# Mutating a nanobody against a Veillonella phage protein

The target was a phage protein from Veillonella.

Target sequence: MKKIECNYFGQGQYIYFNISRLAQLEQAIGVKAMELITTVPGLTELLHAFSIGLAHEQRQTPNWYANRIDELLEEGVTFDELSTVVLKALIGSGLLGKKAYAMAFPDEAVESDNEEVKN

Starting nanobody sequence: QVQLVESGGGLVQTGGSLRLSCAASGRTERVFVMGWFRQAPGKEREFVSSIYWEFGLPFYANSVKGRFTISRDNAKNTVYLQMNSLKAEDTAVYYCAAMAYLFGSIYKPDGYDYWGQGTQVTVSS

Predicted starting complex, target first:
Amino acid sequence: MKKIECNYFGQGQYIYFNISRLAQLEQAIGVKAMELITTVPGLTELLHAFSIGLAHEQRQTPNWYANRIDELLEEGVTFDELSTVVLKALIGSGLLGKKAYAMAFPDEAVESDNEEVKN
Amino acid sequence: QVQLVESGGGLVQTGGSLRLSCAASGRTERVFVMGWFRQAPGKEREFVSSIYWEFGLPFYANSVKGRFTISRDNAKNTVYLQMNSLKAEDTAVYYCAAMAYLFGSIYKPDGYDYWGQGTQVTVSS
């Protein structure tokens, strides 16, 4: 899975989803993770995604994230910027397979040519 | 506030290829998804393909997978639909669409805020 840089809720943070977090997210929002990729997440889905995907950075509720997003919107951060981070993290989980992953993260193709191959 | 202009339609024989273009202009900074729908006479407008602008991540209707390829040119605010192995069933008016403010399923027209005028694709046997 790919860790996506997310500075909106603290400097140097990363958001990611492994299978366990994807399952938690699906339970919390009542839809499949695949639908979030093909249906732009609404506010409820976004708040749960941040709460779960950033749980290693801080253990905070969706409401805590709602309050932080209020501040971000006043500062000119847009809904689509926040959604992009979550969508990148969902795609970075490998849920859509290798081709979709490579399209979303083209810079990583170079790392597989190097001496340090991780499989 | 977003204008969409399609081009590249025309007449082609079965098995042939066409490339459609859709240039976006105006207030395009909020465009999140761009894509293609088509409408044959007497039928409802149906999803063909779309692409998330920021990621370049494409999606396709089952009927066009493996034959059509959507791509984008960020510098020109343009999406392309390469249509190969065309069939008579592909005959339709093809519409470019953009999702910027409404949002919803990428597969449904209801979420797309802006639409082009359409370009005719005719596939003859």

Every structure and binding effect described here was a computational prediction, not a measurement.

## Round 1: Y101H

Histidine replaced Tyr101 in the binder's CDR3 loop (numbering is sequential along each chain). The starting design could not be placed reliably on the target, so the tyrosine had no assignable contacts.

The Y101H variant far outperformed the starting design in predicted binding and became the best design so far. It adopted a well-defined pose, although His101 only grazed the target's Asp80. So light a contact did not explain the gain; perhaps the smaller ring let the loop settle into a more suitable shape.

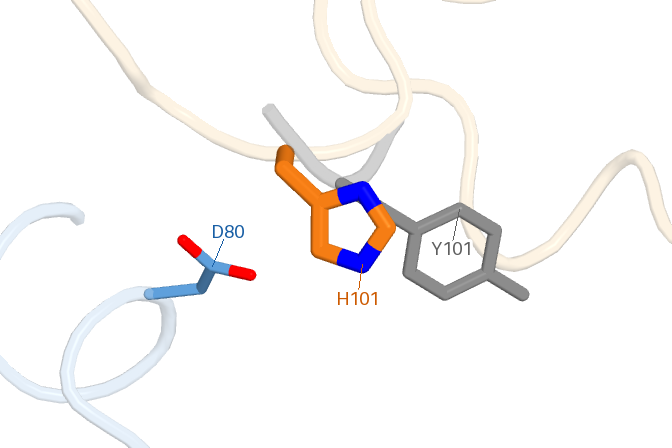
Y101H near target Asp80, with the old binder laid onto the new pose; the old side chain is gray, the new one orange and target residues blue. In every panel, a dashed line is a polar contact in that particular model; only those that persist from model to model count as bonds in the text.

## Round 2: L102Y

The binder's neighboring Leu102 was changed to tyrosine. The leucine had rested against target Val40, Asp80 and Leu87, and its backbone had hydrogen-bonded to Asp80.

The prediction for L102Y was much worse binding, and leucine stayed. The variant no longer had a dependable pose, which suggested that a long, rigid, polar-tipped side chain fitted poorly in the space leucine had filled.

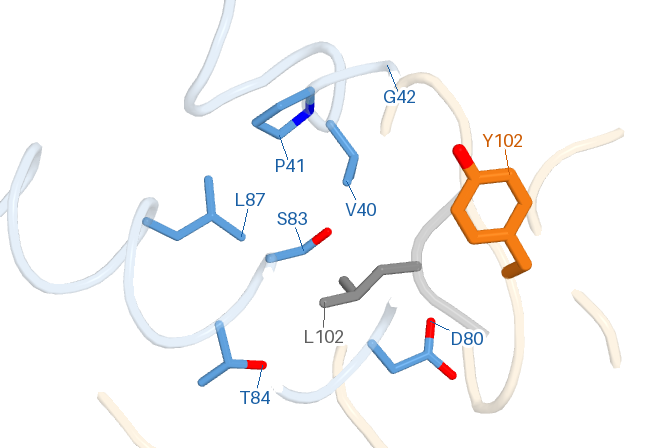
L102Y laid onto the earlier design's pose, among target residues including Val40, Asp80 and Leu87.

## Round 3: G56P

In the binder's CDR2, proline replaced Gly56, which had only brushed the target's Met103.

With G56P present, modelled binding appeared greatly diminished, and the mutation was dropped. Pro56 lay against target Met103 and Ala104, and binder Glu54 reached target Lys88. In CDR3, however, Leu102 lost the target's Leu87 and Ser105 lost its Thr39. Proline restricts the backbone, so it may have shifted the binder, gaining contacts in one loop at the other's expense.

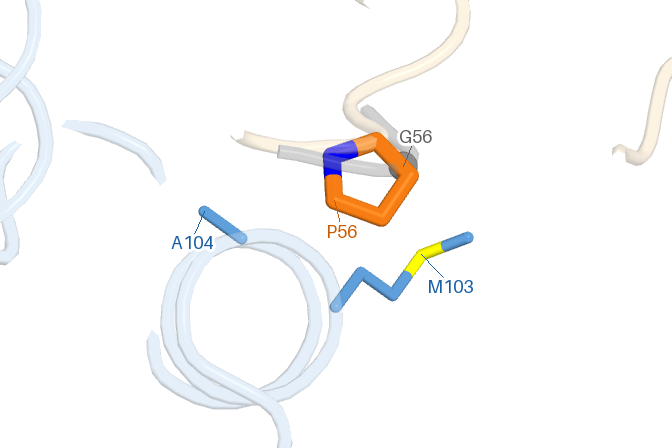
G56P beside target Met103 and Ala104.

## Round 4: F55W

The binder's Phe55, in CDR2, became tryptophan. Its phenyl ring had touched Lys88, Ile91 and Ala104, all in target helices.

In predicted binding, F55W outperformed the best design so far, and it was carried forward with Y101H. Trp55 kept those contacts and added target Thr84 and Leu87. The larger indole ring probably covered more of this mostly nonpolar surface, to which even lysine can contribute through its hydrocarbon stem.

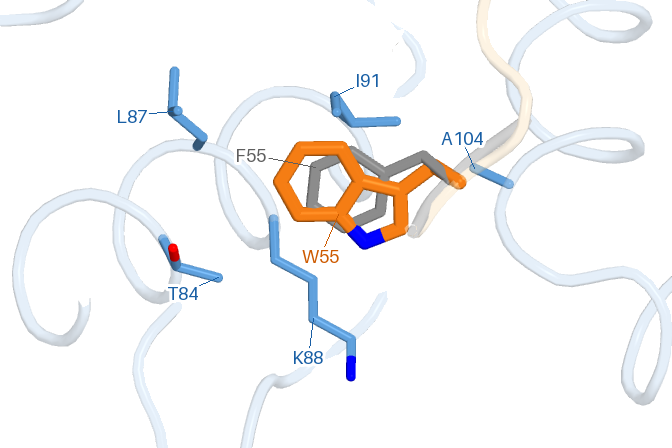
F55W with target Thr84, Leu87, Lys88, Ile91 and Ala104.

## Round 5: W55Q

Glutamine then replaced the binder's Trp55, which had spanned target Thr84, Leu87, Lys88, Ile91 and Ala104.

For W55Q, the computed result was far weaker binding, so tryptophan remained. No reliable placement emerged for the variant. A flexible, polar amide was presumably a poor substitute for a broad ring lying on leucine, isoleucine and alanine.

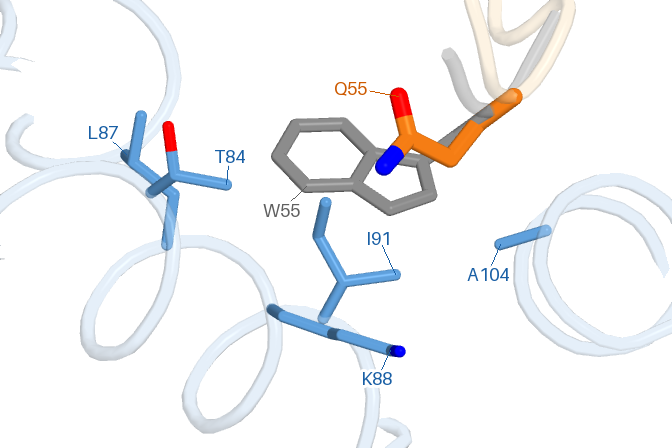
W55Q laid onto the earlier design's pose, with target Thr84, Leu87, Lys88, Ile91 and Ala104.

## Round 6: S105F

Ser105, in the binder's CDR3, had sat against the target's Thr39 and was mutated to phenylalanine.

In the presence of S105F, predicted binding fell sharply, and serine was retained. Phe105 still touched Thr39 but found no new partner, while binder Trp55 lost contact with target Leu87. The added bulk may have nudged the binder out of its seat.

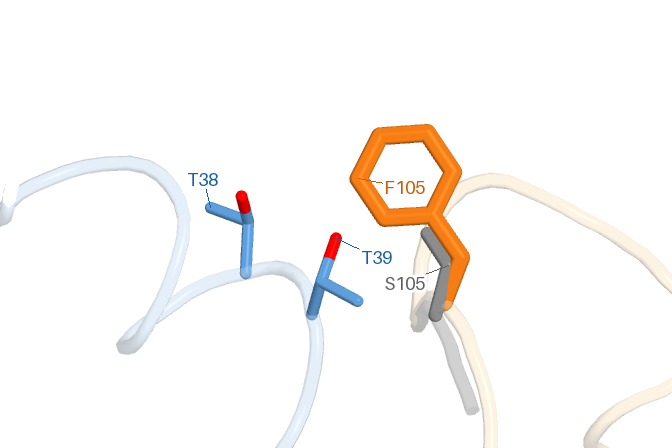
S105F beside target Thr38 and Thr39.

## Round 7: F59Y

This mutation added a hydroxyl to the binder's Phe59, a CDR2 residue that had leaned on the target's Thr38.

The F59Y variant was predicted to underperform the best design so far by a wide margin and was discarded. Its pose was too uncertain to give contacts. One possible reason was that the hydroxyl had no room, or no hydrogen-bond partner to compensate for leaving water.

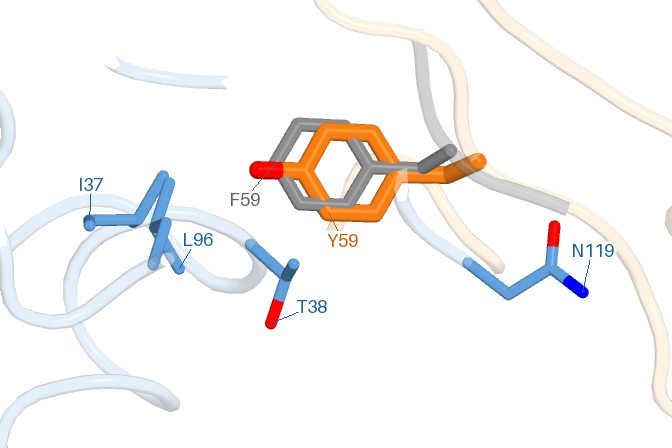
F59Y with target Ile37, Thr38, Leu96 and Asn119.

## Round 8: W53E

Glutamate replaced Trp53 in the binder's CDR2. This tryptophan had made no consistent contact with the target.

Here the prediction was better binding, and W53E joined Y101H and F55W. Glu53 made no lasting contact either, and a backbone hydrogen bond between binder Gly104 and target Val40 disappeared. The contacts therefore did not explain the improvement, though altered loop shape or longer-range electrostatics might have contributed.

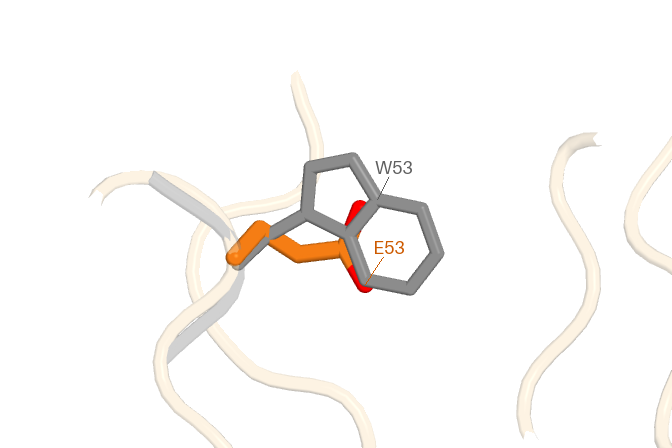
W53E, with no target residue close enough to be drawn.

## Round 9: Y107L

The binder's Tyr107, which had contacted the target's Thr38 from CDR3, was changed to leucine.

With Y107L in place, modelled binding appeared enhanced, and the mutation was added to the best design so far. Leu107 still met Thr38, while binder Ser105 traded its contact with target Thr39 for a hydrogen bond to the Thr38 backbone. The smaller side chain may have let this stretch of loop approach more favorably.

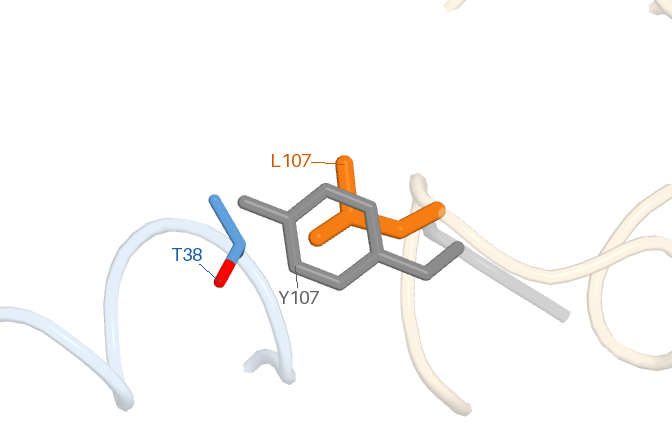
Y107L beside target Thr38.

## Round 10: L102P

Proline replaced the binder's Leu102, which by then nestled among target Val40, Ser83 and Leu87 while hydrogen-bonding through its backbone to Asp80.

Computed binding for L102P fell far short of the best design so far, so leucine was kept. Pro102 touched Val40 and Asp80 but lost Ser83, Leu87 and the hydrogen bond. Proline has no backbone NH to donate and less reach than leucine, both likely costs.

Other binder contacts shifted too. Phe32 moved from target Asp80 to Val40 and Leu87, and Gly104 regained its backbone bond with target Val40. Tyr52 lost target Leu87, and Ser105 lost its bond to target Thr38.

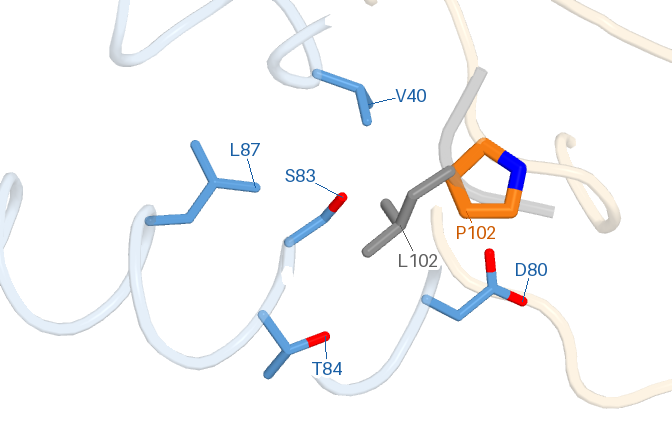
L102P with target Val40, Asp80, Ser83, Thr84 and Leu87.

## Round 11: I106L

Ile106 in the binder's CDR3 was exchanged for its isomer, leucine. It had lain against the target's Thr38, with a hydrogen bond joining their backbones.

The I106L variant was expected to bind about equally well and was not adopted. Leu106 preserved both interactions, while binder Leu57 gained contact with target Leu96 and binder Ser105 with target Thr39. The swap was probably tolerated because a side chain of similar size and polarity left the backbone pairing intact.

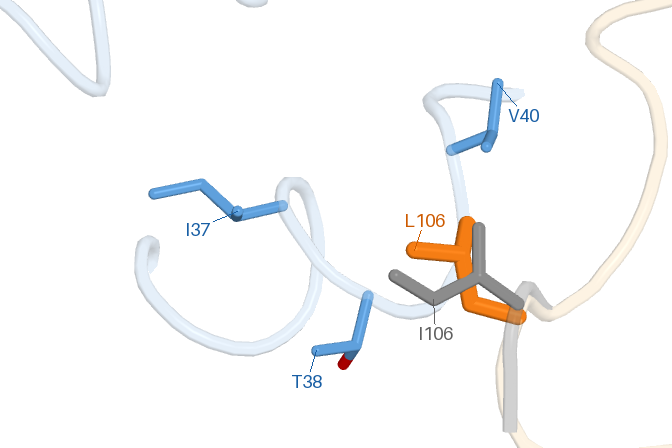
I106L with target Ile37, Thr38 and Val40.

## Round 12: W55Y

Tyrosine replaced the binder's Trp55, which still covered target Thr84, Leu87, Lys88, Ile91 and Ala104.

With W55Y, predicted binding appeared much reduced, and tryptophan stayed. Tyr55 lost Thr84 and Leu87, although the backbone bond between binder Gly104 and target Val40 returned. Tyrosine thus reached only the residues that phenylalanine had, supporting the idea that this patch favored the wider indole. Its hydroxyl may have carried a further cost.

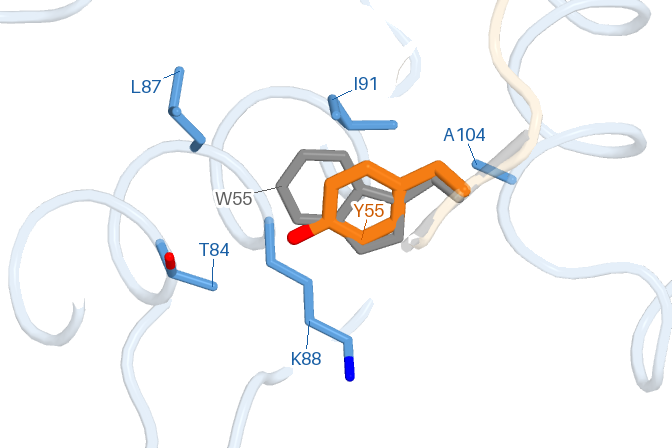
W55Y with target Thr84, Leu87, Lys88, Ile91 and Ala104.

## Round 13: P58W

The binder's Pro58, which had rested on the target's Met103 from CDR2, became tryptophan.

The P58W variant greatly underperformed the best design so far in modelled binding and was set aside. Trp58 kept Met103 and added target Lys99 and Val117, and binder Leu57 reached target Leu96. These extra contacts did not account for the decline. Proline may have been holding CDR2 in a useful shape.

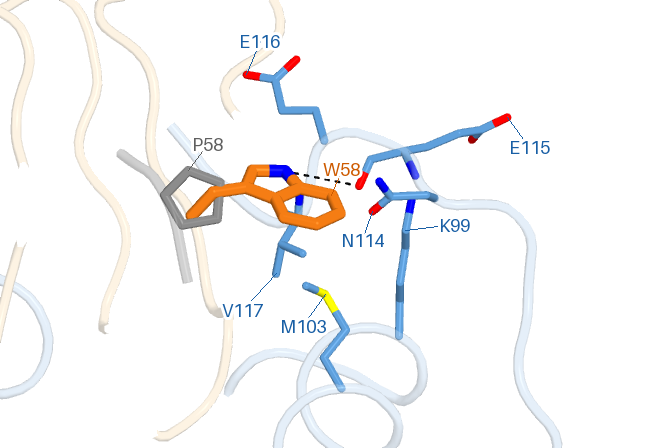
P58W among target residues including Lys99, Met103 and Val117.

## Round 14: F103V

Valine replaced Phe103 in the binder's CDR3, a residue with only glancing contact to the target's Val40.

The prediction for F103V was roughly unchanged binding, and phenylalanine remained. Val103 had no persistent contact with the target, which suggested that the ring had contributed little.

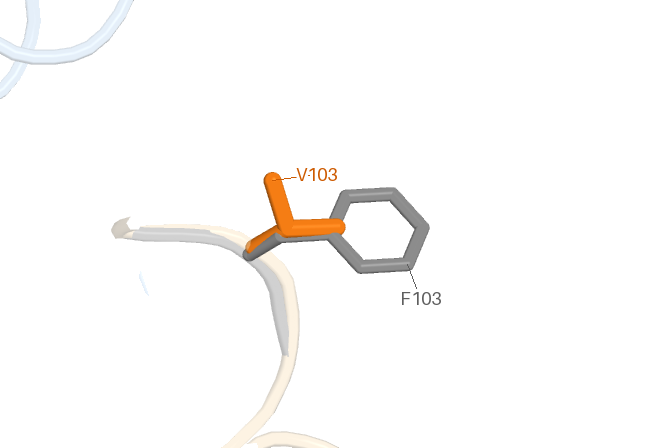
F103V, with no target residue near enough to be shown.

## Round 15: L102F

The binder's Leu102 was changed to phenylalanine. It had contacted target Val40, Ser83 and Leu87 and made a backbone hydrogen bond to Asp80.

In the presence of L102F, computed binding appeared diminished, and the mutation was not kept. Phe102 retained all these interactions and also pressed against Asp80, while binder Ser105 regained target Thr39. No lost contact explained the result, but a flat ring may have fitted less comfortably than branched leucine.

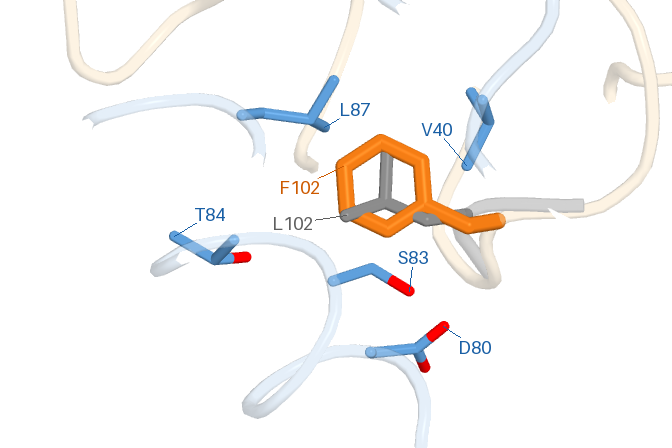
L102F with target Val40, Asp80, Ser83, Thr84 and Leu87.

## Round 16: L102Y

Tyrosine again replaced the binder's Leu102, now in a design that had acquired F55W, W53E and Y107L. The leucine's target partners were still Val40, Ser83, Leu87 and, through its backbone, Asp80.

L102Y was predicted to trail the best design so far by a large margin, and leucine stayed. This time a pose was defined: Tyr102 made the same contacts as Phe102, and binder Gly104 bonded to the backbone of target Val40. Since tyrosine fared worse than phenylalanine, its hydroxyl plausibly added crowding or a burial penalty to an already awkward ring.

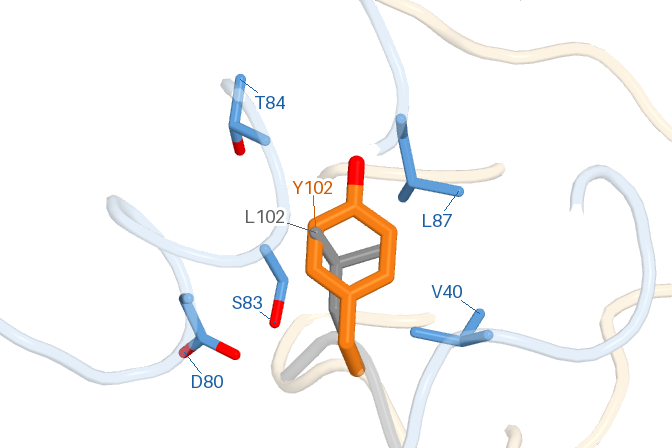
L102Y with target Val40, Asp80, Ser83, Thr84 and Leu87.

## Round 17: Y52Q

Glutamine replaced Tyr52 in the binder's CDR2. The tyrosine had lain against target Ile37 and Leu87 and hydrogen-bonded to the Ile37 backbone.

For Y52Q, the expected result was far poorer binding, so tyrosine was retained. The variant could not be positioned with confidence. Glutamine can form hydrogen bonds, but it probably lacked the reach and nonpolar surface to bridge Ile37 and Leu87.

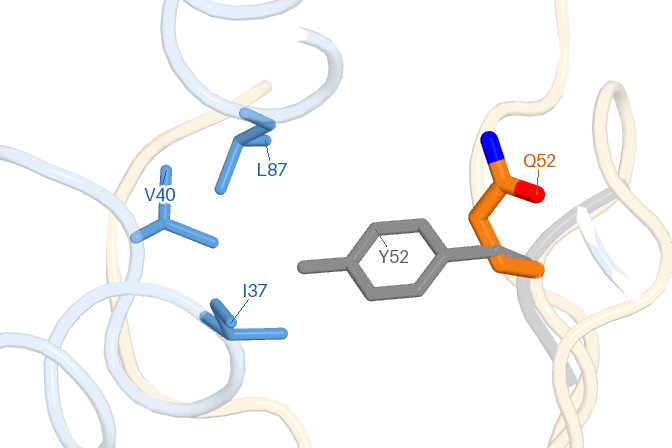
Y52Q laid onto the earlier design's pose, with target Ile37, Val40 and Leu87.

## The design with W53E, F55W, Y101H and Y107L

The best design overall emerged in round 9. It had a confidently modelled interface and far better predicted binding than the starting nanobody.

Final sequence: QVQLVESGGGLVQTGGSLRLSCAASGRTERVFVMGWFRQAPGKEREFVSSIYEEWGLPFYANSVKGRFTISRDNAKNTVYLQMNSLKAEDTAVYYCAAMAHLFGSILKPDGYDYWGQGTQVTVSS

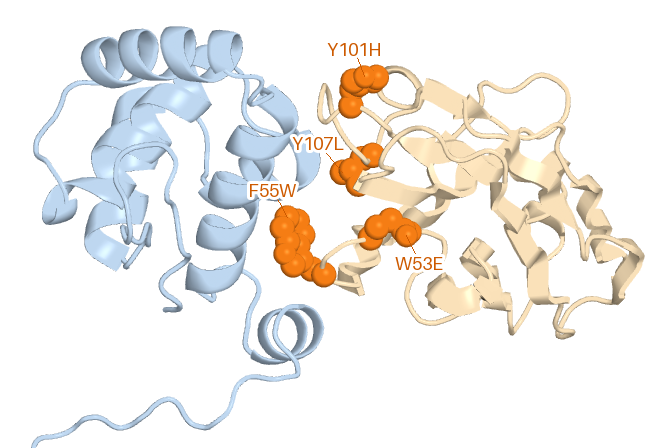
The final complex, with the target pale blue, the binder pale orange and the side chains that differ from the start as orange spheres.

## What this target wanted from a binder

The predictions favored closely fitted, largely nonpolar side chains around the target's Leu87. At binder position 55, tryptophan did best, covering target Thr84, Leu87, Lys88, Ile91 and Ala104. At binder position 102, leucine did best, combining a branched side chain near target Val40 and Leu87 with a backbone hydrogen bond to Asp80. The binder's Tyr52 supplied both an aromatic surface and a hydrogen bond to the backbone of target Ile37.

The target's Thr38 was another focus, with the binder's nonpolar Phe59, Ile106 and Leu107 around it and Ser105 and Ile106 hydrogen-bonded to its backbone. Elsewhere, binder Pro58 met target Met103. The binder's Leu57 touched target Ile91 and Ala100, and its Phe32 touched target Asp80, though neither was varied. The predictions also favored histidine at binder position 101 and glutamate at 53, despite little or no direct contact.

Within the binder, the predictions disfavored smaller or more polar replacements for Tyr52 and Trp55, aromatic rings or proline at 102, a bulky ring at 105, a hydroxyl on Phe59, and the changes tried at Gly56 and Pro58. Added contacts often accompanied weaker predicted binding, so what the predictions appeared to favor was side chains that fitted while preserving the shape of the loops.